# Mutating a nanobody against a SEC-C domain-containing protein

The target is a SEC-C domain-containing protein from Pseudonocardiaceae.

Target sequence: MTLSVFWPPAEHAKLVARWPHLVAEVGATWDEHRQLVERHCALVTRAGHGVNQTPGNVADFEAFLRDNGVRKPSAEDLLAYPDLRTGPAMIPWPPARGATCWCGSGRKYKQCCRPHGLGSLD

Starting nanobody, numbered sequentially rather than by an antibody scheme: EVQLVESGGGLVQPGGSLTLSCAASGFTFSYFAMAWYRQAPGKKRELVAAIFSDGIPLYMDSVKGRFTISRDNAKNSVYLQMNSLRAEDTAVYYCARLRYYGVTASSWGQGTLVTVSS

Predicted structure:
């Protein structure tokens, strides 16, 4: 039901370099970003939603911003980007048993990002 | 500028009910998840309930079954219906706009006091 964007390492680096004001939303570093994404997917699943992921791409995001007349993107533009794109890549979350992690590390999910989503809510 | 204005707080007896309201402005309300947090004296501010942009709620265990969060996107408003109130529900209640990921607040209201006392 819910589509959650994540930014692959090179794309996250481009995103925060281009728009430093977005750091509060996507994290300052790749490690922070991947933890935020995993925790969010786990949270949404706990709330009863199914989750699909889609990789963000800065060039695609720039085109989206241009098409919508946006010069300086905000949290609103991050929220709209995945939902307004035609035919986005849709990656079921969580990864299947024994599968590699969604983050692109090549490591098994269980030993990579999964632990970040196992924490309790506050 | 993001503005969140809570109302509806007051003094109630244990077992009583109260409805909190939050009027939002300065952003596209329908895009954002919203939440209620509370802060009791001497404690850290804690999540009570969140509501996703599509109206699906999330409750902390301490309030599940007693509290109901809802939103009205046409009125840019979030509500918290509190039933079966207990002394431990005494706190200042804050409306929050949430960041993209998780339940971390990006903006807060000024809070409304709820006191549950016999």
């Amino acid at each position: 039901m819910t589509l959650s964007v994540f930014w692959p390492p090179a794309e996250h680096a481009k995103l925060v370099a281009r728009w430093p004001h977005l750091v509060a939303e996507v994290g300052a570093t790749w490690d922070e970003h991947r933890q935020l994404v995993e925790r969010h997917c786990a949270l949404v699943t706990r709330a009863g939603h199914g989750v699909n992921q889609t990789p963000g791409n800065v060039a695609d995001f720039e085109a989206f911003l241009r098409d919508n007349g946006v010069r300086k993107p905000s949290a609103e533009d991050l929220l709209a980007y995945p939902d307004l794109r035609t035919g986005p890549a849709m990656i079921p979350w969580p990864p299947a048993r024994g599968a590699t992690c969604w983050c692109g590390s090549g490591r098994k999910y269980k030993q990579c990002c999964r632990p970040h989503g196992l924490g309790s809510l506050d | 500028e993001v503005q969140l204005v809570e109302s509806g707080g007051g003094l109630v007896q244990p077992g009583g009910s109260l409805t909190l309201s939050c009027a939002a402005s300065g952003f596209t309300f329908s895009y954002f998840a919203m939440a209620w947090y509370r802060q009791a004296p001497g404690k850290k501010r804690e999540l009570v309930a969140a509501i996703f942009s599509d109206g699906i709620p999330l409750y902390m265990d301490s309030v599940k079954g007693r509290f109901t969060i809802s939103r009205d996107n046409a009125k840019n408003s979030v509500y918290l219906q509190m039933n079966s109130l207990r002394a431990e529900d005494t706190a200042v209640y804050y409306c929050a706009r949430l960041r993209y990921y998780g339940v971390t607040a990006s903006s807060w209201g000024q809070g409304t006091l709820v006191t549950v006392s016999s």

Every structure and binding outcome here is computed, not measured.

## The CDR3 flank and CDR1

Round 1 tries p.Val103Ile in the binder's CDR3, where valine rests against target Leu43. On this prediction, the mutation would make binding no different, so the starting design remains the incumbent. Isoleucine only grazes target Leu43 and Asp122, suggesting that its extra carbon buries little.

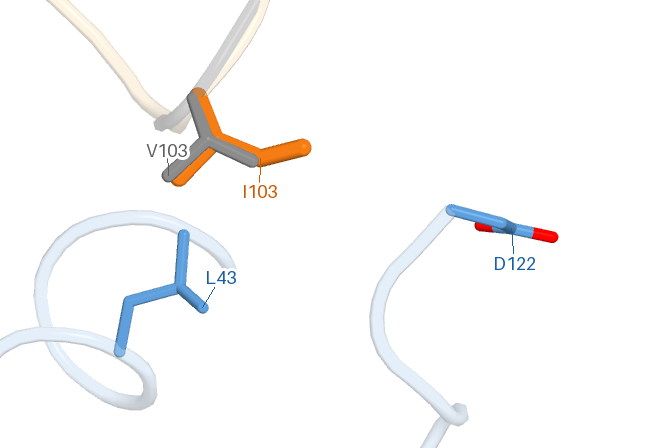
The p.Val103Ile site, with the old side chain in gray, the new one in orange, and target Leu43 and Asp122 in blue. Dashes in these pictures mark polar contacts in a single prediction; a bond that most other predictions lack is treated as absent in the text.

Round 2 makes p.Phe27Tyr in CDR1, where phenylalanine just brushes target Glu76. Computationally, this binder binds comparably to the incumbent, which stays. Tyrosine is equally peripheral, so its hydroxyl seems to add little. Elsewhere, binder Ile56 gains contact with target Ala47, while binder Tyr100 loses target Leu78.

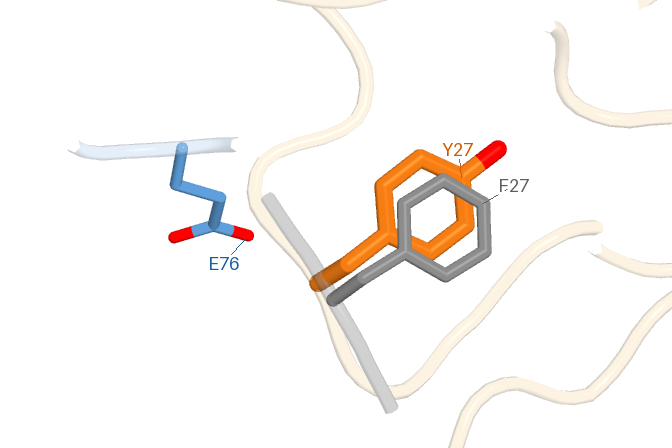
The p.Phe27Tyr site beside target Glu76.

Round 3 introduces p.Thr28Tyr. This CDR1 threonine hydrogen-bonds to target Glu76 through both backbone and side chain. Per the model, the mutation probably lowers affinity, and it is dropped. Tyrosine keeps the backbone bond but otherwise only leans on Glu76, its hydroxyl presumably too far out to replace threonine's.

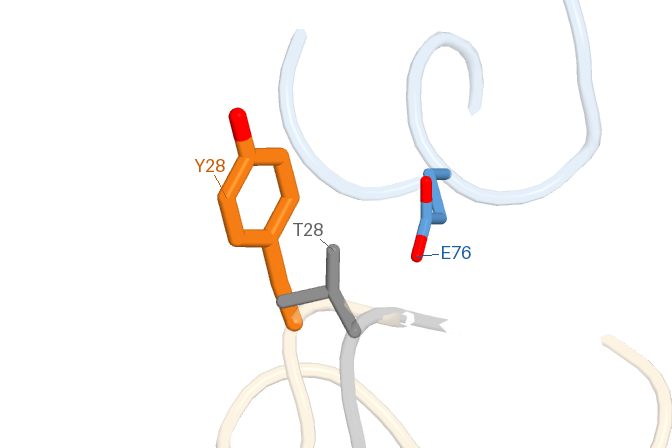
The p.Thr28Tyr site beside target Glu76.

## Polar and nonpolar contacts across the three loops

Round 4 combines p.Tyr31Lys + p.Arg99Val. In CDR1, Tyr31 covers target Glu76, Leu79 and Ala80; in CDR3, Arg99 lies against target Ala24 and forms a salt bridge with Glu25. The pair is predicted to make binding far weaker and is discarded. The model cannot place this binder reliably. Losing the salt bridge or the nonpolar cover could matter, but neither mutation is isolated.

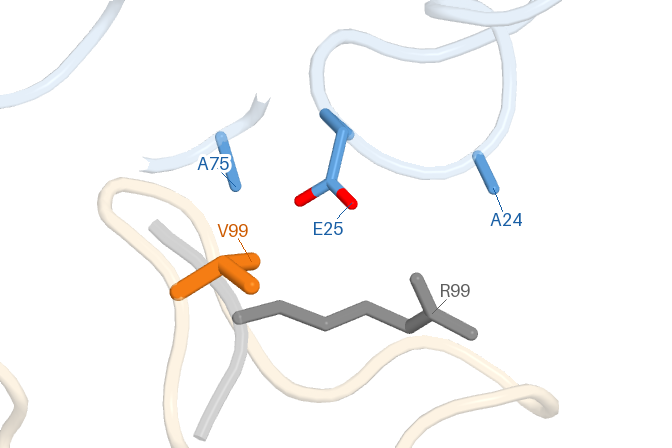
The p.Arg99Val site with target Ala24, Glu25 and Ala75.

Round 5 pairs p.Tyr31Leu + p.Asp54Glu. Binder Tyr31 sits on target Glu76, Leu79 and Ala80, while Asp54 in CDR2 hardly reaches target Met1. Computed binding compares favorably, and this design becomes the incumbent. Leu31 retains Glu76 and Leu79, and Glu54 hydrogen-bonds to target Thr2, although binder Leu58 and Tyr100 lose their packing against target Leu43 and Val5, respectively. Leucine may suffice on the helix, and glutamate's longer reach may help, but the credit cannot be divided.

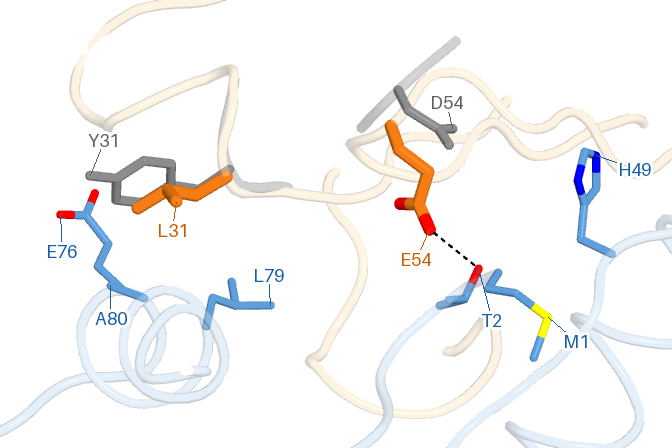
The p.Tyr31Leu + p.Asp54Glu sites with target Met1, Thr2, Glu76, Leu79 and Ala80.

Round 6 tests p.Leu58Phe + p.Tyr100Arg. Leu58 in CDR2 touches target Ala47 and Leu121; Tyr100 in CDR3 meets target Leu78 and Leu79, and its backbone hydrogen-bonds to Glu25. Per the model, the pair probably lowers affinity sharply, so neither is kept. No dependable binding arrangement emerges. A charge beside two leucines could be costly, as could a rigid ring at position 58.

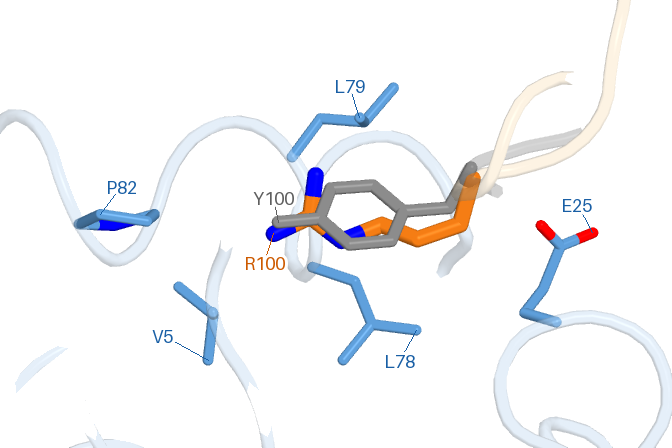
The p.Tyr100Arg site with target Val5, Glu25, Leu78 and Leu79.

Round 7 makes p.Arg99His, replacing the binder arginine that contacts target Ala24 and pairs with Glu25. On this prediction, binding would be weaker, and arginine stays. Histidine touches and hydrogen-bonds to Glu25 but, being shorter and mostly neutral, makes no salt bridge, which likely explains the decline. Binder Gly102 also loses its hydrogen bond to target His40, and new packing by binder Phe52 and Tyr100 apparently does not compensate.

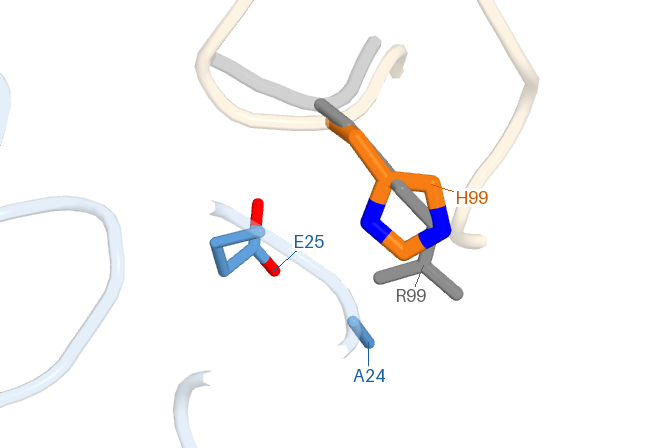
The p.Arg99His site with target Ala24 and Glu25.

## Along the target helix bearing His40 and Leu43

Round 8 revisits p.Val103Ile on the present incumbent, whose valine still contacts target Leu43. Computationally, the two bind comparably, and valine stays. This time isoleucine settles against Leu43, seemingly doing the job that valine already does.

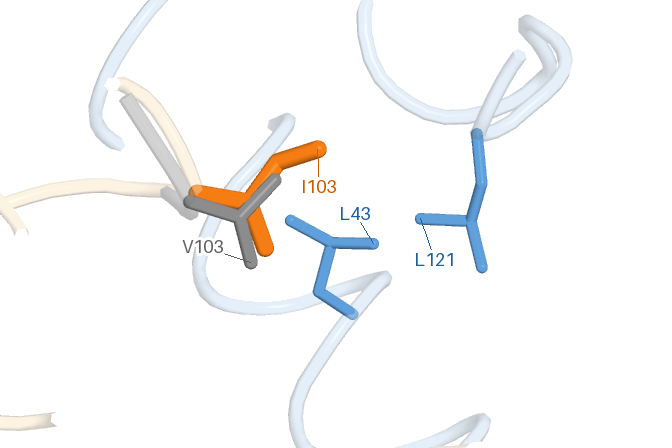
The p.Val103Ile site with target Leu43 and Leu121.

Round 9 tries p.Ile56Ala in CDR2, where isoleucine lies against target His49. Per the model, the mutation probably boosts affinity, and it is carried forward. Alanine keeps the His49 contact, binder Phe52 and Leu58 now reach target Leu43, and binder Thr28 adds packing against target Glu76. A smaller side chain may let CDR2 sit closer to the helix.

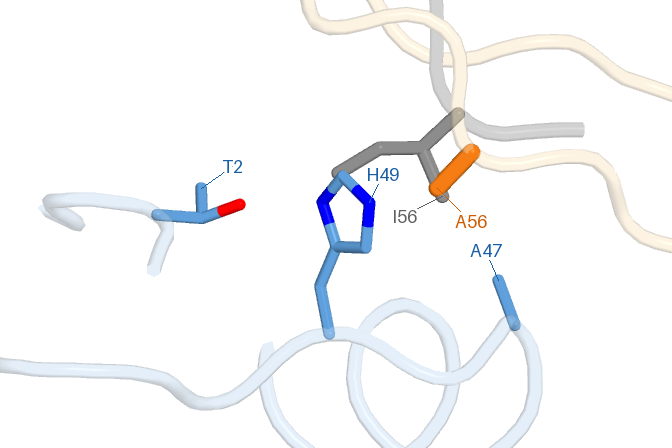
The p.Ile56Ala site with target Thr2, Ala47 and His49.

Round 10 introduces p.Gly102Phe in CDR3, where the glycine backbone hydrogen-bonds to target His40. Binding is predicted to be much weaker, so glycine stays. Phenylalanine preserves the bond and adds packing on target His40 and Leu43, but binder Phe52 loses His40 and CDR1 loses some packing. Despite new contacts elsewhere, the ring probably crowds a tight space and displaces its neighbors.

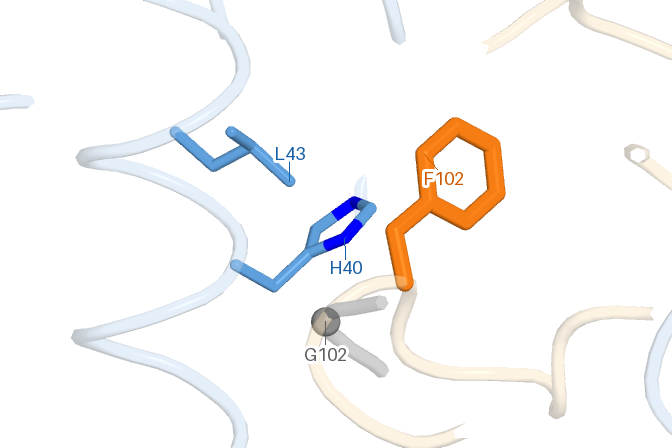
The p.Gly102Phe site with target His40 and Leu43.

Round 11 tests p.Phe52Val in CDR2, where the ring spans target His40, Leu43, Val44 and Ala47. Computed binding compares very unfavorably with the incumbent's, and the mutation is dropped. Valine makes no consistent target contact, presumably because it is too short to reach the helix. A salt bridge between binder Asp61 and target Arg46 also disappears.

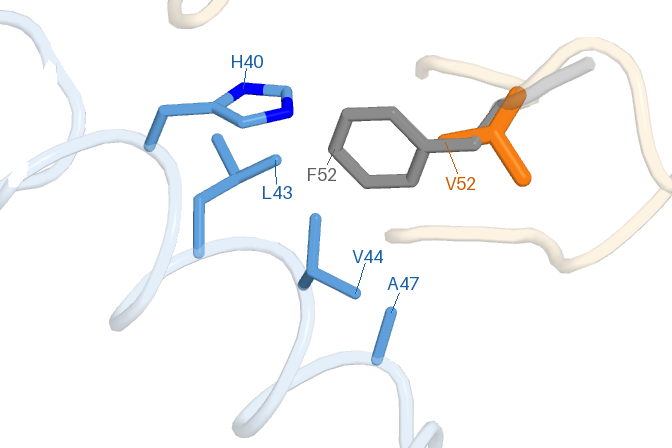
The p.Phe52Val site with target His40, Leu43, Val44 and Ala47.

## Around target Leu79 and Glu25

Round 12 makes p.Phe32Leu in CDR1, where phenylalanine lies across target Ala75, Glu76 and Leu79. Per the model, affinity probably falls steeply, and phenylalanine stays. The complex is too uncertain for contacts to explain why, though a broad, flat ring may cover this helix in a way that leucine cannot.

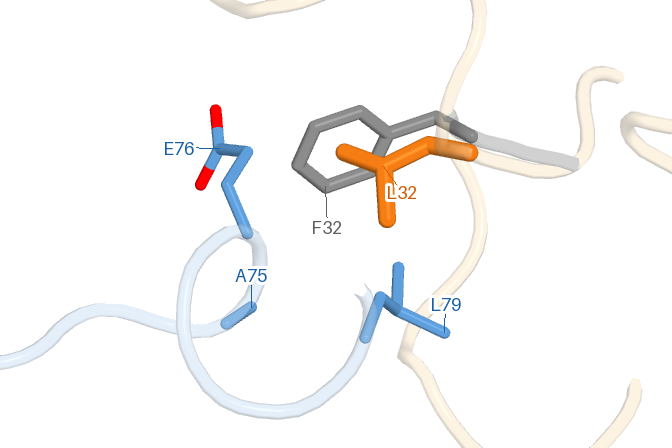
The p.Phe32Leu site with target Ala75, Glu76 and Leu79.

Round 13 tries p.Arg99Phe, at the binder arginine that touches target Ala24 and forms the Glu25 salt bridge. On this prediction, binding would be far weaker, so the incumbent holds. Phenylalanine still contacts both residues, but the salt bridge goes, as does the bond from binder Gly102 to target His40. Together with the histidine result, this suggests that packing cannot replace positive charge here.

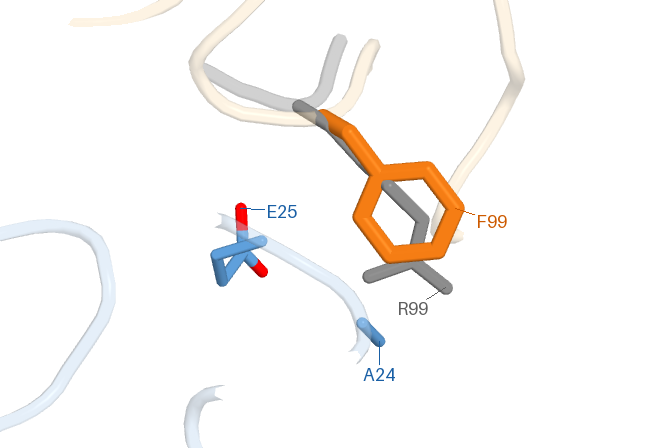
The p.Arg99Phe site with target Ala24 and Glu25.

Round 14 introduces p.Tyr100Val. The binder tyrosine contacts target Leu78 and Leu79, hydrogen-bonds to the backbone of target Val5, and bonds through its own backbone to Glu25. Computationally, the variant binds more favorably and becomes the incumbent. Valine gives up the Val5 bond, keeps the other contacts, and adds packing against target Glu25 and Ala75. A compact nonpolar group seems to fit well enough to outweigh both that loss and the loss of binder Asp61's salt bridge to target Arg46.

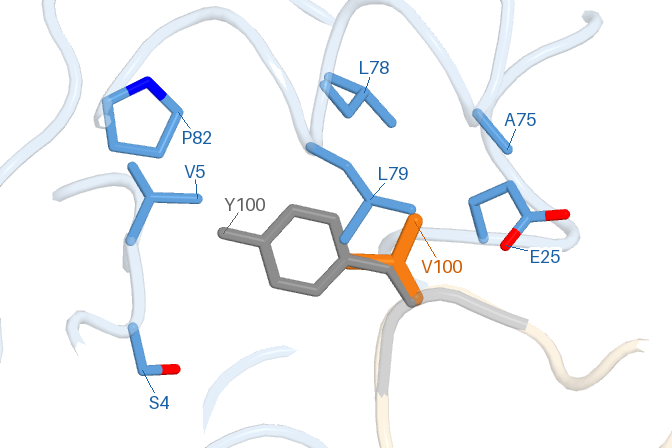
The p.Tyr100Val site with target Val5, Glu25, Ala75, Leu78 and Leu79.

## The nonpolar faces at target Leu43 and Leu79

Round 15 tests p.Leu58Trp in CDR2, where leucine nestles among target Leu43, Arg46, Ala47 and Leu121. Per the model, the mutation probably lowers affinity, and it is set aside. Tryptophan retains only Leu121, which the binder's framework residue Met60 no longer touches. The large indole seems unable to fit where leucine does.

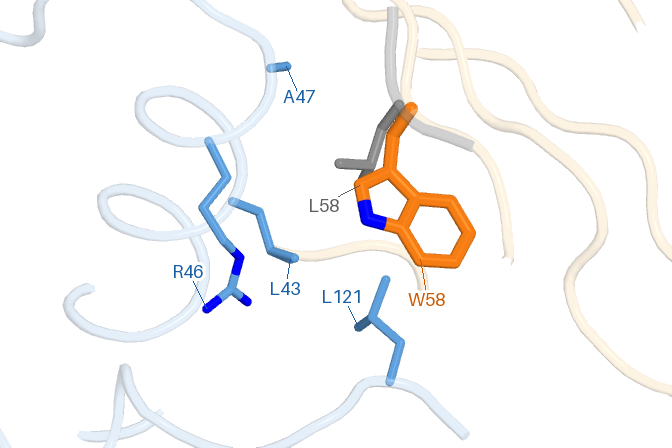
The p.Leu58Trp site with target Leu43, Arg46, Ala47 and Leu121.

Round 16 makes p.Phe52Leu, replacing the binder ring that covers target His40, Leu43, Val44 and Ala47. Predicted binding is much weaker, and phenylalanine stays. Leucine reaches only Val44 and Ala47, and binder Thr28 loses its side-chain bond to target Glu76, although CDR3 gains hydrogen bonds. As with valine, being nonpolar appears insufficient without the ring's breadth.

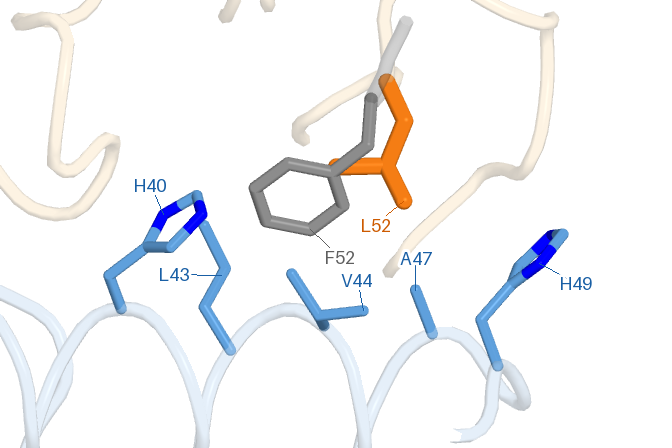
The p.Phe52Leu site with target His40, Leu43, Val44 and Ala47.

Round 17 combines p.Leu31Tyr + p.Val103Phe. Binder Leu31 contacts target Glu76, Leu79 and Ala80, and binder Val103 contacts target Leu43. Computed binding compares very unfavorably with the incumbent's, so both are dropped. The rings keep those same partners, but binder Ala56 loses target Ala47 and binder Met60 loses target Leu121. Added bulk may shift the binder, though neither mutation can be blamed alone.

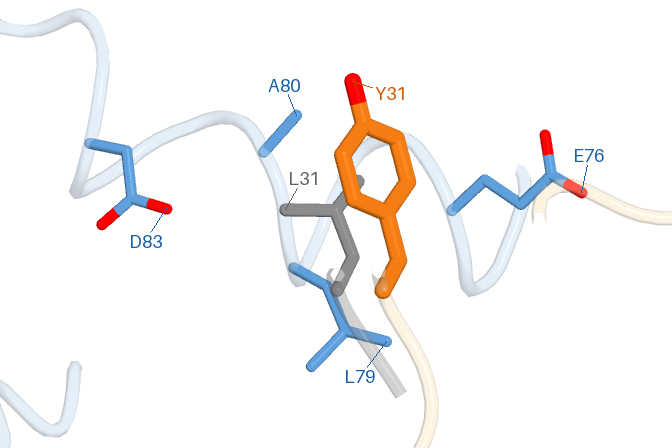
The p.Leu31Tyr site with target Glu76, Leu79, Ala80 and Asp83.

## The whole interface

The best design is the incumbent from round 14, carrying p.Tyr31Leu + p.Asp54Glu + p.Ile56Ala + p.Tyr100Val. It is predicted to bind far better than the starting nanobody, with a confidently modeled interface.

Final sequence: EVQLVESGGGLVQPGGSLTLSCAASGFTFSLFAMAWYRQAPGKKRELVAAIFSEGAPLYMDSVKGRFTISRDNAKNSVYLQMNSLRAEDTAVYYCARLRVYGVTASSWGQGTLVTVSS

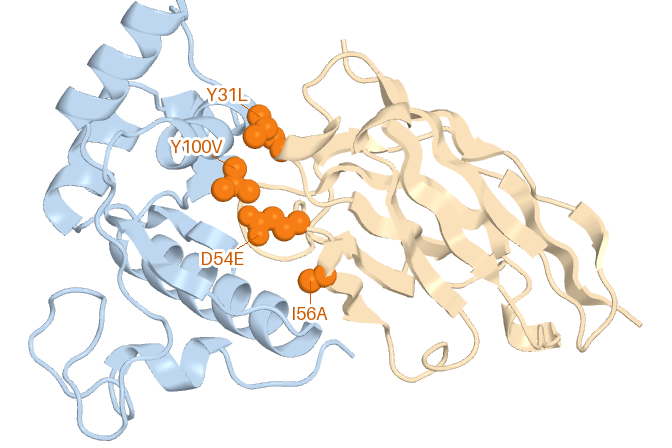
The final complex, with the target in pale blue, the binder in pale orange, and side chains that differ from the start as orange spheres.

The predictions favor a binder with two aromatic anchors: Phe32 against target Ala75, Glu76 and Leu79, and Phe52 along the helix from target His40 to Ala47. They also favor polar partners for two target glutamates, with the positive Arg99 at Glu25 and the short, hydroxyl-bearing Thr28 at Glu76. Binder Tyr101 lies among target Val26, His33, Leu36, Val37 and His40 and looks important, although no round tests it.

Around these anchors, the model prefers modest side chains on the binder: alanine at 56, leucine at 58, valine at 100 and glycine at 102, with valine or isoleucine at 103. Leu31 and Glu54 are supported only as a pair. The changes to avoid, on these predictions, are shrinking either phenylalanine anchor, removing the charge at 99, and placing large rings at 28, 58 or 102.